Student: The target is coenzyme PQQ synthesis protein D (PqqD) from Novosphingobium: MGKLVQRAWGMLGSAQENSTLLLNVQAGRYHELNEVASRIWELLAQPIDEDDIVATLEAEYDVPAADCRDQVIAFLRELRERGMLEVV

The starting nanobody, numbered sequentially along its chain, is: QVQLQESGGGLVQAGGSLRLSCTASGRSFSIYSMGWFRQAPGKDREFVAAISRLGLSTDNAGSVKGRFTISRDNAKNTVYLQMNSLKPEDTAVYYCAALSLSDSSDEENARYWGQGTQVTVSS

Backbone model:
């Protein structure tokens, strides 16, 4: 079993047409995810591993596989740095 | 080491727009999240917006929602702040910053700072 990750509990969000807004009420800020990042965020609603995220995006988008994995890795790292990702 | 240079500030009437640029020199621009902060006279420096290393996400102060947009072009080692619908309360010196990971405030995450560029919004 690979490491399972999911989005941090208690995050407030609003889905837009091609983006996602996440509120940090305590800091008076909002975080905006672009279209690809929004799709990854949706997949993180339940525990999932990195390989399954990559496979899902490769099936849904017409992108080179190497670029897809690099973007997933970078985005998950960004979420961890911001405290927005849990390891299950 | 990264050196940051802001440009694009100036005097503008309320309701107007400005685009700030911040160009980085040195290695590894793409390994930093980039941010904009501002400081009005007599006030503490405050967070405006930040953009992730690859531009997949942004973090934004609620006070600039719908008016300011941060973006970056890693091929040009440049981060931008598009400022629309400017108000007199947006008057400040705007600073570009390269951000590293920290468990504290975003200002404490800033590793490198630019010199600042003045934005003045008149009514």
């Amino acid at each position: 079993m690979g490491k399972l990750v999911q989005r941090a509990w208690g995050m407030l969000g609003s889905a837009q047409e091609n983006s996602t807004l996440l509120l940090n009420v305590q800091a008076g800020r909002y975080h905006e995810l672009n279209e690809v990042a929004s799709r990854i965020w949706e997949l993180l609603a339940q525990p999932i591993d990195e390989d399954d995220i990559v496979a899902t995006l490769e099936a849904e988008y017409d992108v080179p596989a190497a670029d897809c994995r690099d973007q997933v890795i970078a985005f998950l790292r960004e979420l961890r740095e911001r405290g927005m990702l849990e390891v299950v | 080491q990264v050196q940051l240079q802001e440009s694009g500030g100036g005097l503008v009437q309320a309701g107007g727009s400005l685009r700030l640029s911040c160009t980085a020199s040195g290695r590894s621009f793409s390994i930093y999240s980039m941010g904009w902060f501002r400081q009005a006279p007599g006030k503490d420096r405050e967070f405006v917006a930040a953009i992730s290393r690859l531009g997949l996400s942004t973090d934004n102060a609620g006070s600039v929602k719908g008016r300011f947009t941060i973006s970056r072009d890693n091929a040009k080692n440049t981060v931008y702040l598009q400022m629309n619908s400017l108000k007199p309360e947006d008057t400040a010196v705007y600073y570009c910053a390269a951000l590293s990971l920290s468990d504290s405030s975003d200002e404490e995450n800033a590793r490198y700072w630019g010199q600042g560029t003045q934005v003045t919004v008149s009514s």

Tutor: All structures here are computer models, and all binding effects are predicted from them rather than measured.

Student: The first design is S57I/D103Y/S105A. The binder's S57, in CDR2, hydrogen-bonds to the target's H31 and rests against L33, while D103 and S105, in CDR3, lack steady contacts. Which way, if any, is binding predicted to move?

Tutor: Downward. No reliable pose emerges, so contacts cannot explain why, and the starting design remains the template.

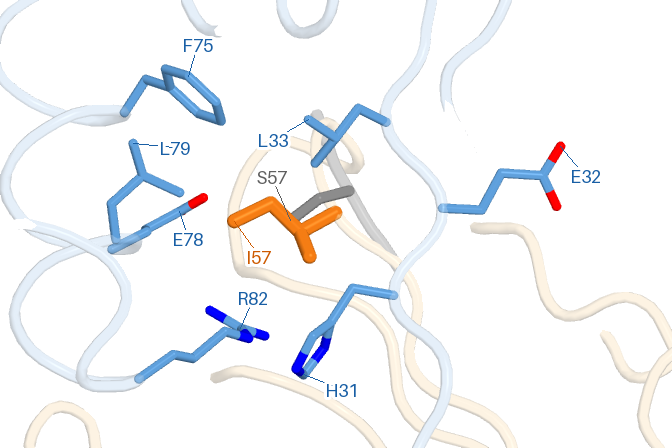
S57I near the target's H31, L33 and F75, with the old side chain gray, the new one orange and target residues blue. Each close-up shows one of several predicted models, with close polar atoms joined by dashes; only those that persist from model to model count as bonds in the text.

Student: S52G/S57I/D103Y repeats two of those swaps and changes the CDR2 serine that hydrogen-bonds to the target's E78. Does it weaken or strengthen the predicted association?

Tutor: Strengthens it, making this the template. I57 nestles against the target's H31, L33, F75, R82 and M84, a largely hydrophobic patch suited to isoleucine. G52 and Y103 only graze the target, while the binder's R53 gains a salt bridge to E78. Since S57I/D103Y also appeared in the first design, context matters: glycine may make room, or S105A may have hurt.

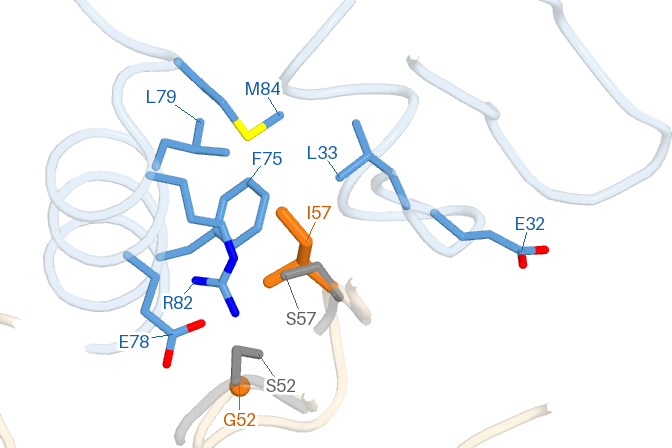
S57I and S52G near the target's L33, F75, E78, R82 and M84.

Student: R53G/L56G/I57S changes that isoleucine and two CDR2 neighbors. R53 forms salt bridges with the target's E78 and E81, and L56 lies against N34 and F75. Is it expected to retain less affinity than the template?

Tutor: Yes, far less, with no dependable pose. Shrinking all three probably strips away too much packing and charge pairing.

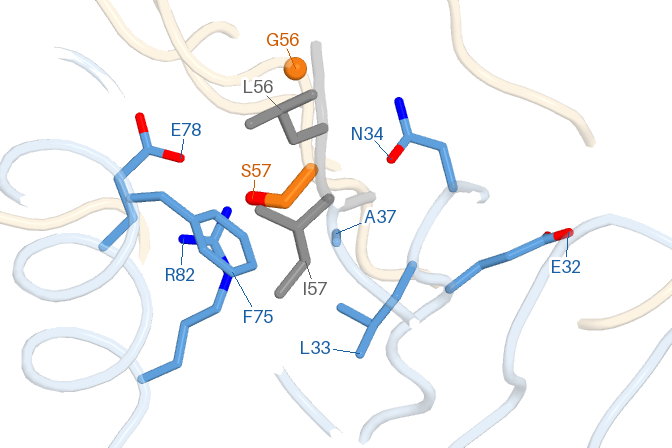
I57S and L56G, laid onto the template's pose, near the target's L33, N34 and F75.

Student: R53K/S104A/R111D changes the same arginine, plus two CDR3 residues without steady contacts. Where does predicted binding go?

Tutor: Upward, and all three swaps carry forward. K53 keeps a backbone hydrogen bond to the target's E78, and A104 gains one to R29. Yet K53 loses the salt bridges and sits near the positive R77, and D111 has no steady partner, so contacts explain the gain poorly.

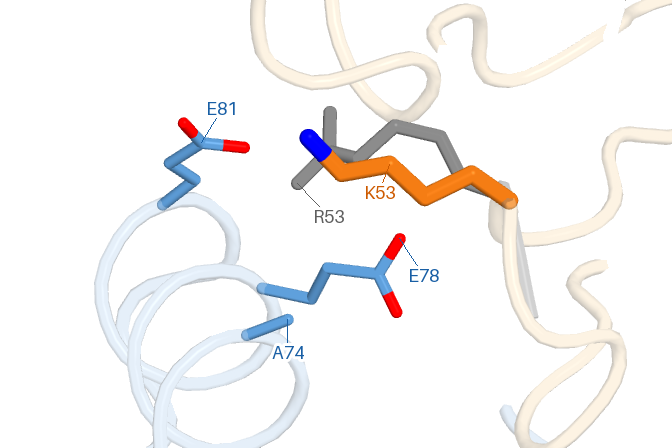
R53K near the target's A74, E78 and E81.

Student: L56Y/I57M/D59N changes both hydrophobic residues on the target's F75, and the CDR2 aspartate that pairs with R82 and hydrogen-bonds to H31. Is the modelled association weaker or stronger?

Tutor: Much weaker, and the model cannot place the binder confidently. Asparagine cannot form that salt bridge, and tyrosine and methionine may fit poorly, but their effects are inseparable here.

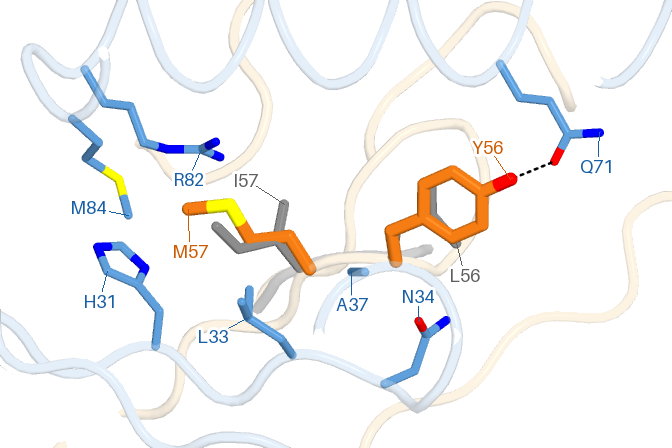
I57M and L56Y near the target's H31, L33, N34 and R82.

Student: In L54I/L56G/S105D, L54 touches the target's Q71, L56 meets N34 and F75, and S105 has a backbone hydrogen bond to R29. Is less affinity predicted?

Tutor: Yes, less. I54 contacts the target's F75 instead, and D105 forms a salt bridge with R29. G56 keeps the backbone bond to N34 but loses leucine's packing, which may outweigh the new charge pair.

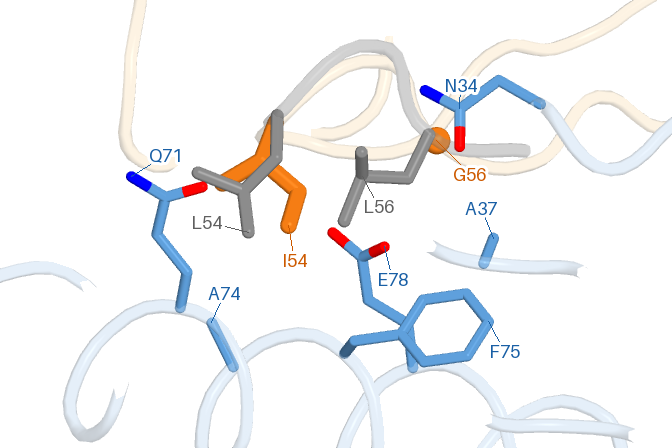
L56G and L54I near the target's N34, Q71 and F75.

Student: Next is K53L/I57L/S102N. K53 bonds to the target's E78, I57 fills the hydrophobic patch, and S102 in CDR3 touches E81. Which direction does predicted binding take?

Tutor: Sharply downward, without a trustworthy pose. Leucine branches differently from isoleucine and may misfit the patch, or losing a positive charge near the target's glutamates may matter.

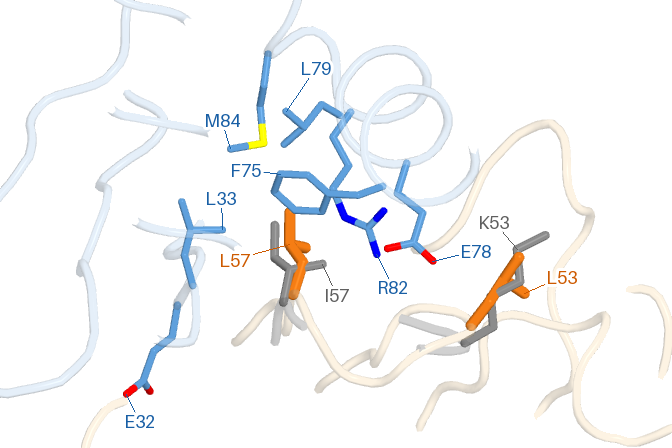
I57L and K53L near the target's L33, F75, E78 and M84.

Student: I57S/T58S/S102I changes two of those positions, plus T58, whose backbone pairs with the target's E32. Does it weaken or strengthen the computed association?

Tutor: Weakens it greatly, leaving the pose uncertain. Serine probably underfills the patch around the target's L33 and F75, though the other swaps may contribute.

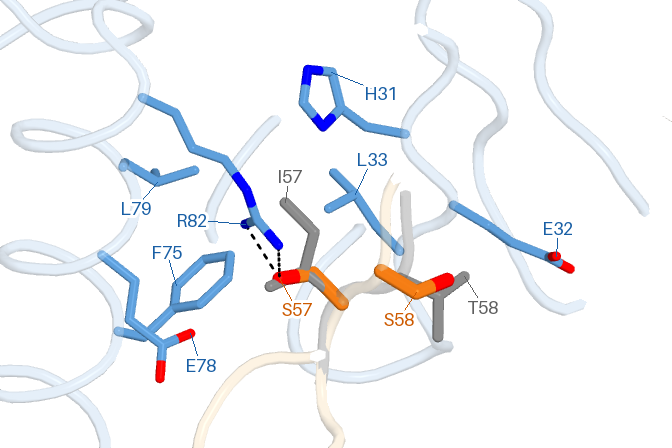
I57S and T58S near the target's E32, L33 and F75.

Student: D59G/S102R/S105T alters the binder's contacts with the target's H31 and R82, E81, and R29, respectively. Should it retain less affinity, by prediction?

Tutor: Yes, far less, and no convincing pose appears. Both designs replacing D59 fare badly, suggesting that its negative charge beside R82 matters.

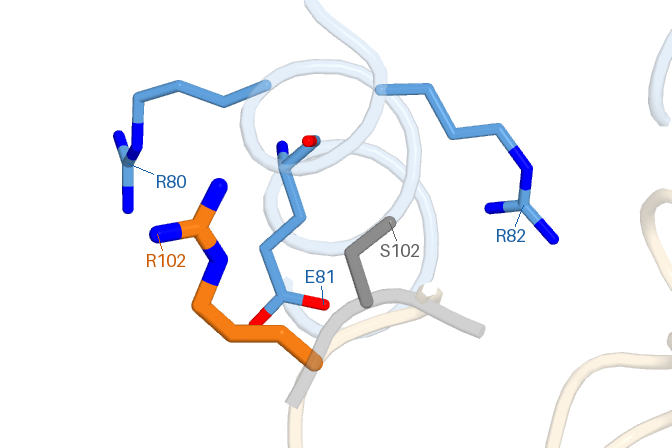
S102R, laid onto the template's pose, near the target's R80, E81 and R82.

Student: K53R/L54F/S102R changes the residues meeting the target's E78, Q71 and E81, respectively. How is binding predicted to move?

Tutor: Upward, giving a new template. F54 covers the target's Q71 and A74, R53 also leans on A74, and L56 now reaches A37. R102 only brushes E81, and A104 loses its bond to R29. Broader packing against the target's helix is a plausible reason, though no swap is isolated.

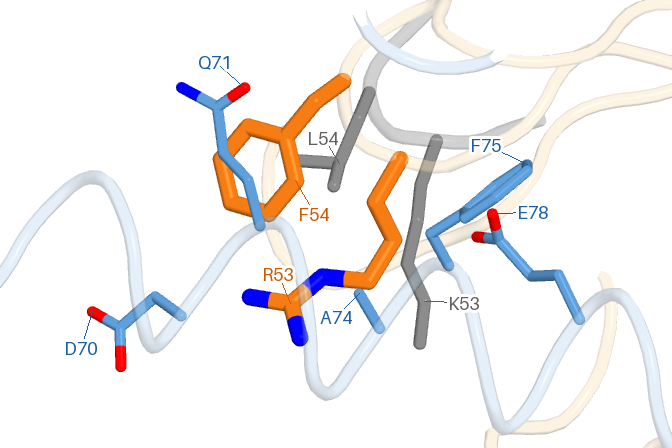
L54F and K53R near the target's Q71, A74 and E78.

Student: S28G/F54L/S105A changes that phenylalanine on the target's Q71 and A74, plus CDR1 and CDR3 serines that currently lack steady contacts. Is the predicted association weaker or stronger?

Tutor: Weaker. L54 reaches only the target's Q71, and L56 loses A37. G28 stays out of contact and A105 skims R29 and E81, so the missing ring is the likeliest cause.

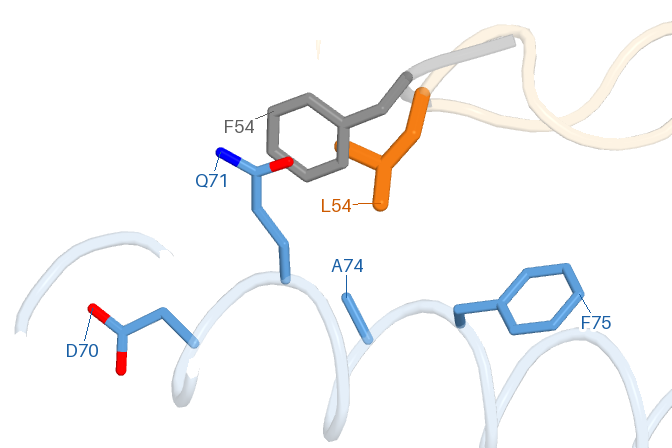
F54L near the target's Q71, A74 and F75.

Student: In L56F/T58I/E107V, L56 sits against the target's N34, A37 and F75, T58 pairs with E32, and E107 in CDR3 grazes E81 and R82. Is less affinity expected?

Tutor: Yes, much less, with no reliable placement. Phenylalanine, like tyrosine earlier, may be too bulky for leucine's space.

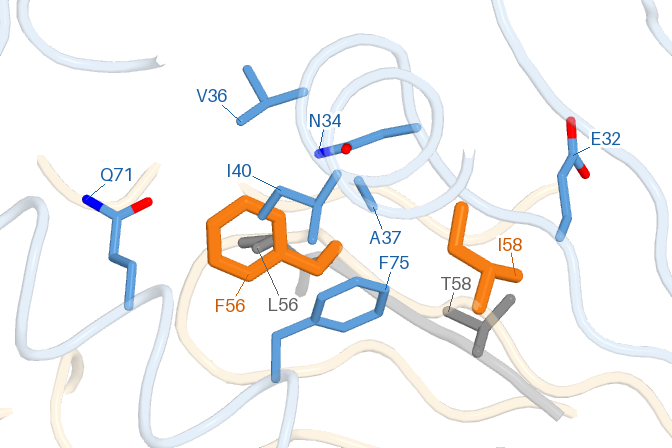
L56F and T58I near the target's E32, N34, A37 and F75.

Student: Consider G55Y/L56P/Y103E. G55 lightly touches the target's N34, L56 shares a backbone hydrogen bond with it, and Y103 now rests on E81. Which way does modelled binding shift?

Tutor: Far downward, and no pose is dependable. Proline lacks a backbone NH and may distort the loop, tyrosine may crowd it, and glutamate could repel the target's E81.

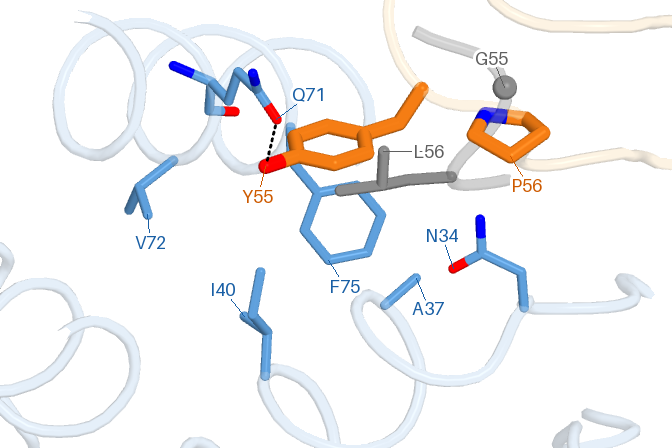
L56P and G55Y near the target's N34, A37 and F75.

Student: F54N/Y103W/E107L changes the rings on the target's A74 and E81, and the glutamate grazing R82. Does it weaken or strengthen the predicted association?

Tutor: Weakens it greatly, with the pose unresolved. Small, polar asparagine probably cannot replace phenylalanine's packing, and tryptophan may fit badly.

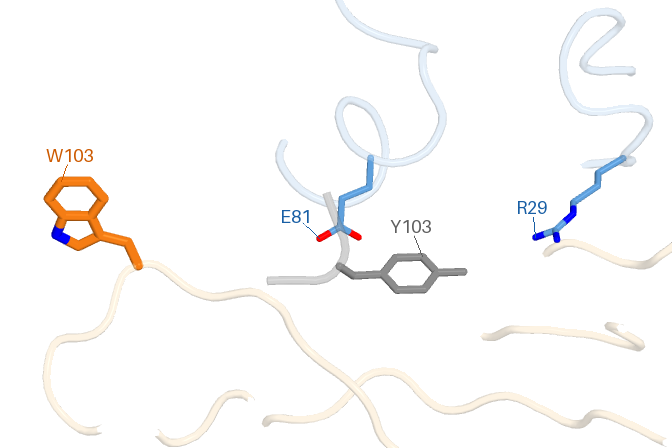
Y103W, laid onto the template's pose, near the target's R29 and E81.

Student: F54K/R102L/Y103W changes the same rings, plus the arginine brushing the target's E81. Is it predicted to retain less affinity?

Tutor: Yes, far less, again without a credible pose. Both designs lose F54 and introduce W103, so either change could be responsible.

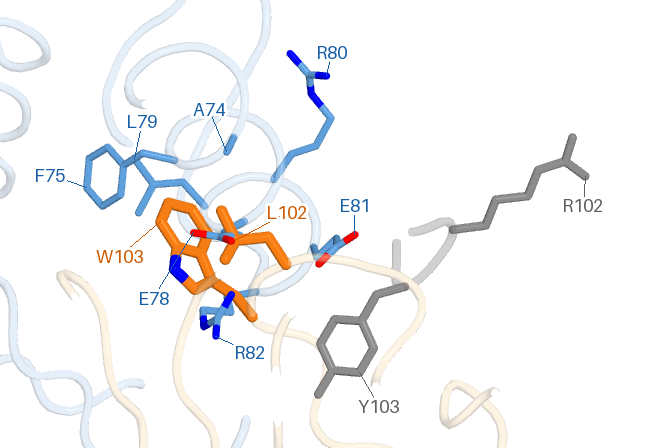
Y103W and R102L, laid onto the template's pose, near the target's E78, E81 and R82.

Student: In S33T/T58S/Y103D, the binder's S33 in CDR1 hydrogen-bonds to the target's E78, T58 pairs with E32, and Y103 lies on E81. Where does computed binding go?

Tutor: Steeply downward, with no settled pose. Aspartate may repel the target's E81, but the starting design accommodated D103, so the two conservative swaps remain suspects.

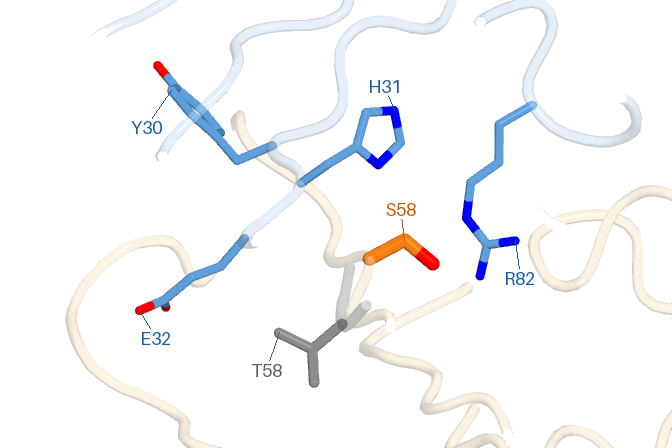
T58S, laid onto the template's pose, near the target's Y30, H31 and E32.

Student: F54L/Y103H/E107K changes the rings on the target's A74 and E81, and the glutamate near R82. Is the modelled association weaker or stronger?

Tutor: Weaker. L54 again misses the target's A74, L56 loses A37, H103 only skims R80 and E81, and K107 has no steady contact. The binder's R53 gains salt bridges to E78 and E81, but these apparently cannot offset the lost packing.

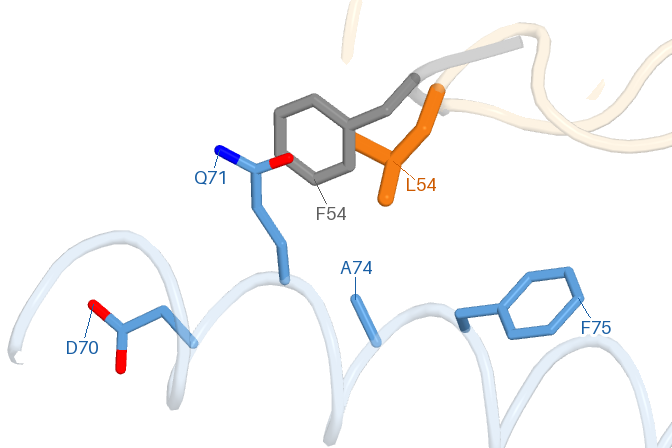
F54L near the target's Q71, A74 and F75.

Student: Which design is best overall?

Tutor: The template carrying S52G/L54F/S57I/S102R/D103Y/S104A/R111D. It is predicted to bind far better than the start, with moderate confidence in its interface: QVQLQESGGGLVQAGGSLRLSCTASGRSFSIYSMGWFRQAPGKDREFVAAIGRFGLITDNAGSVKGRFTISRDNAKNTVYLQMNSLKPEDTAVYYCAALSLRYASDEENADYWGQGTQVTVSS

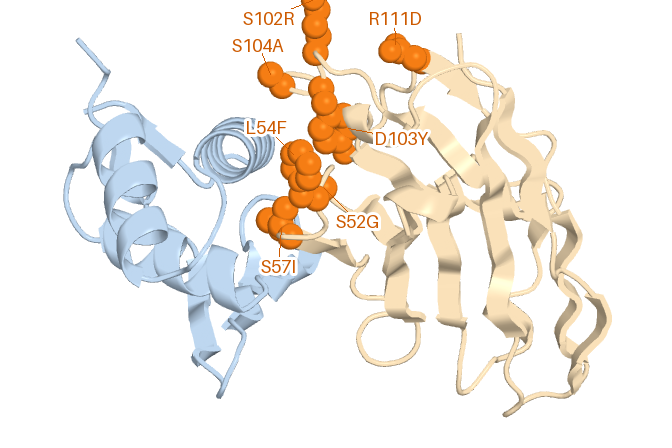
The final complex, with the target pale blue, the binder pale orange and side chains differing from the start as orange spheres.

Student: What does this target want from a binder?

Tutor: The predictions favor an interface carried by CDR2. The binder's L56, T58 and framework N60 make backbone hydrogen bonds to the target's N34, E32 and Y30, with F47 resting on R29 and K65 on L21 and Y30.

For packing, they favor an aromatic ring at binder position 54 over the target's Q71 and A74, leucine at 56 against A37 and F75, and isoleucine at 57, alongside G52, against L33, F75, R82 and M84. For polar contacts, they favor aspartate at 59 facing H31 and R82, serine at 33 and a positive residue at 53 near E78, and tyrosine at 103 on E81.

They argue against shrinking or enlarging the binder's L56, replacing I57 or T58, neutralizing D59, or trading packing for extra salt bridges. Because swaps always come in groups, each single-position preference remains an inference.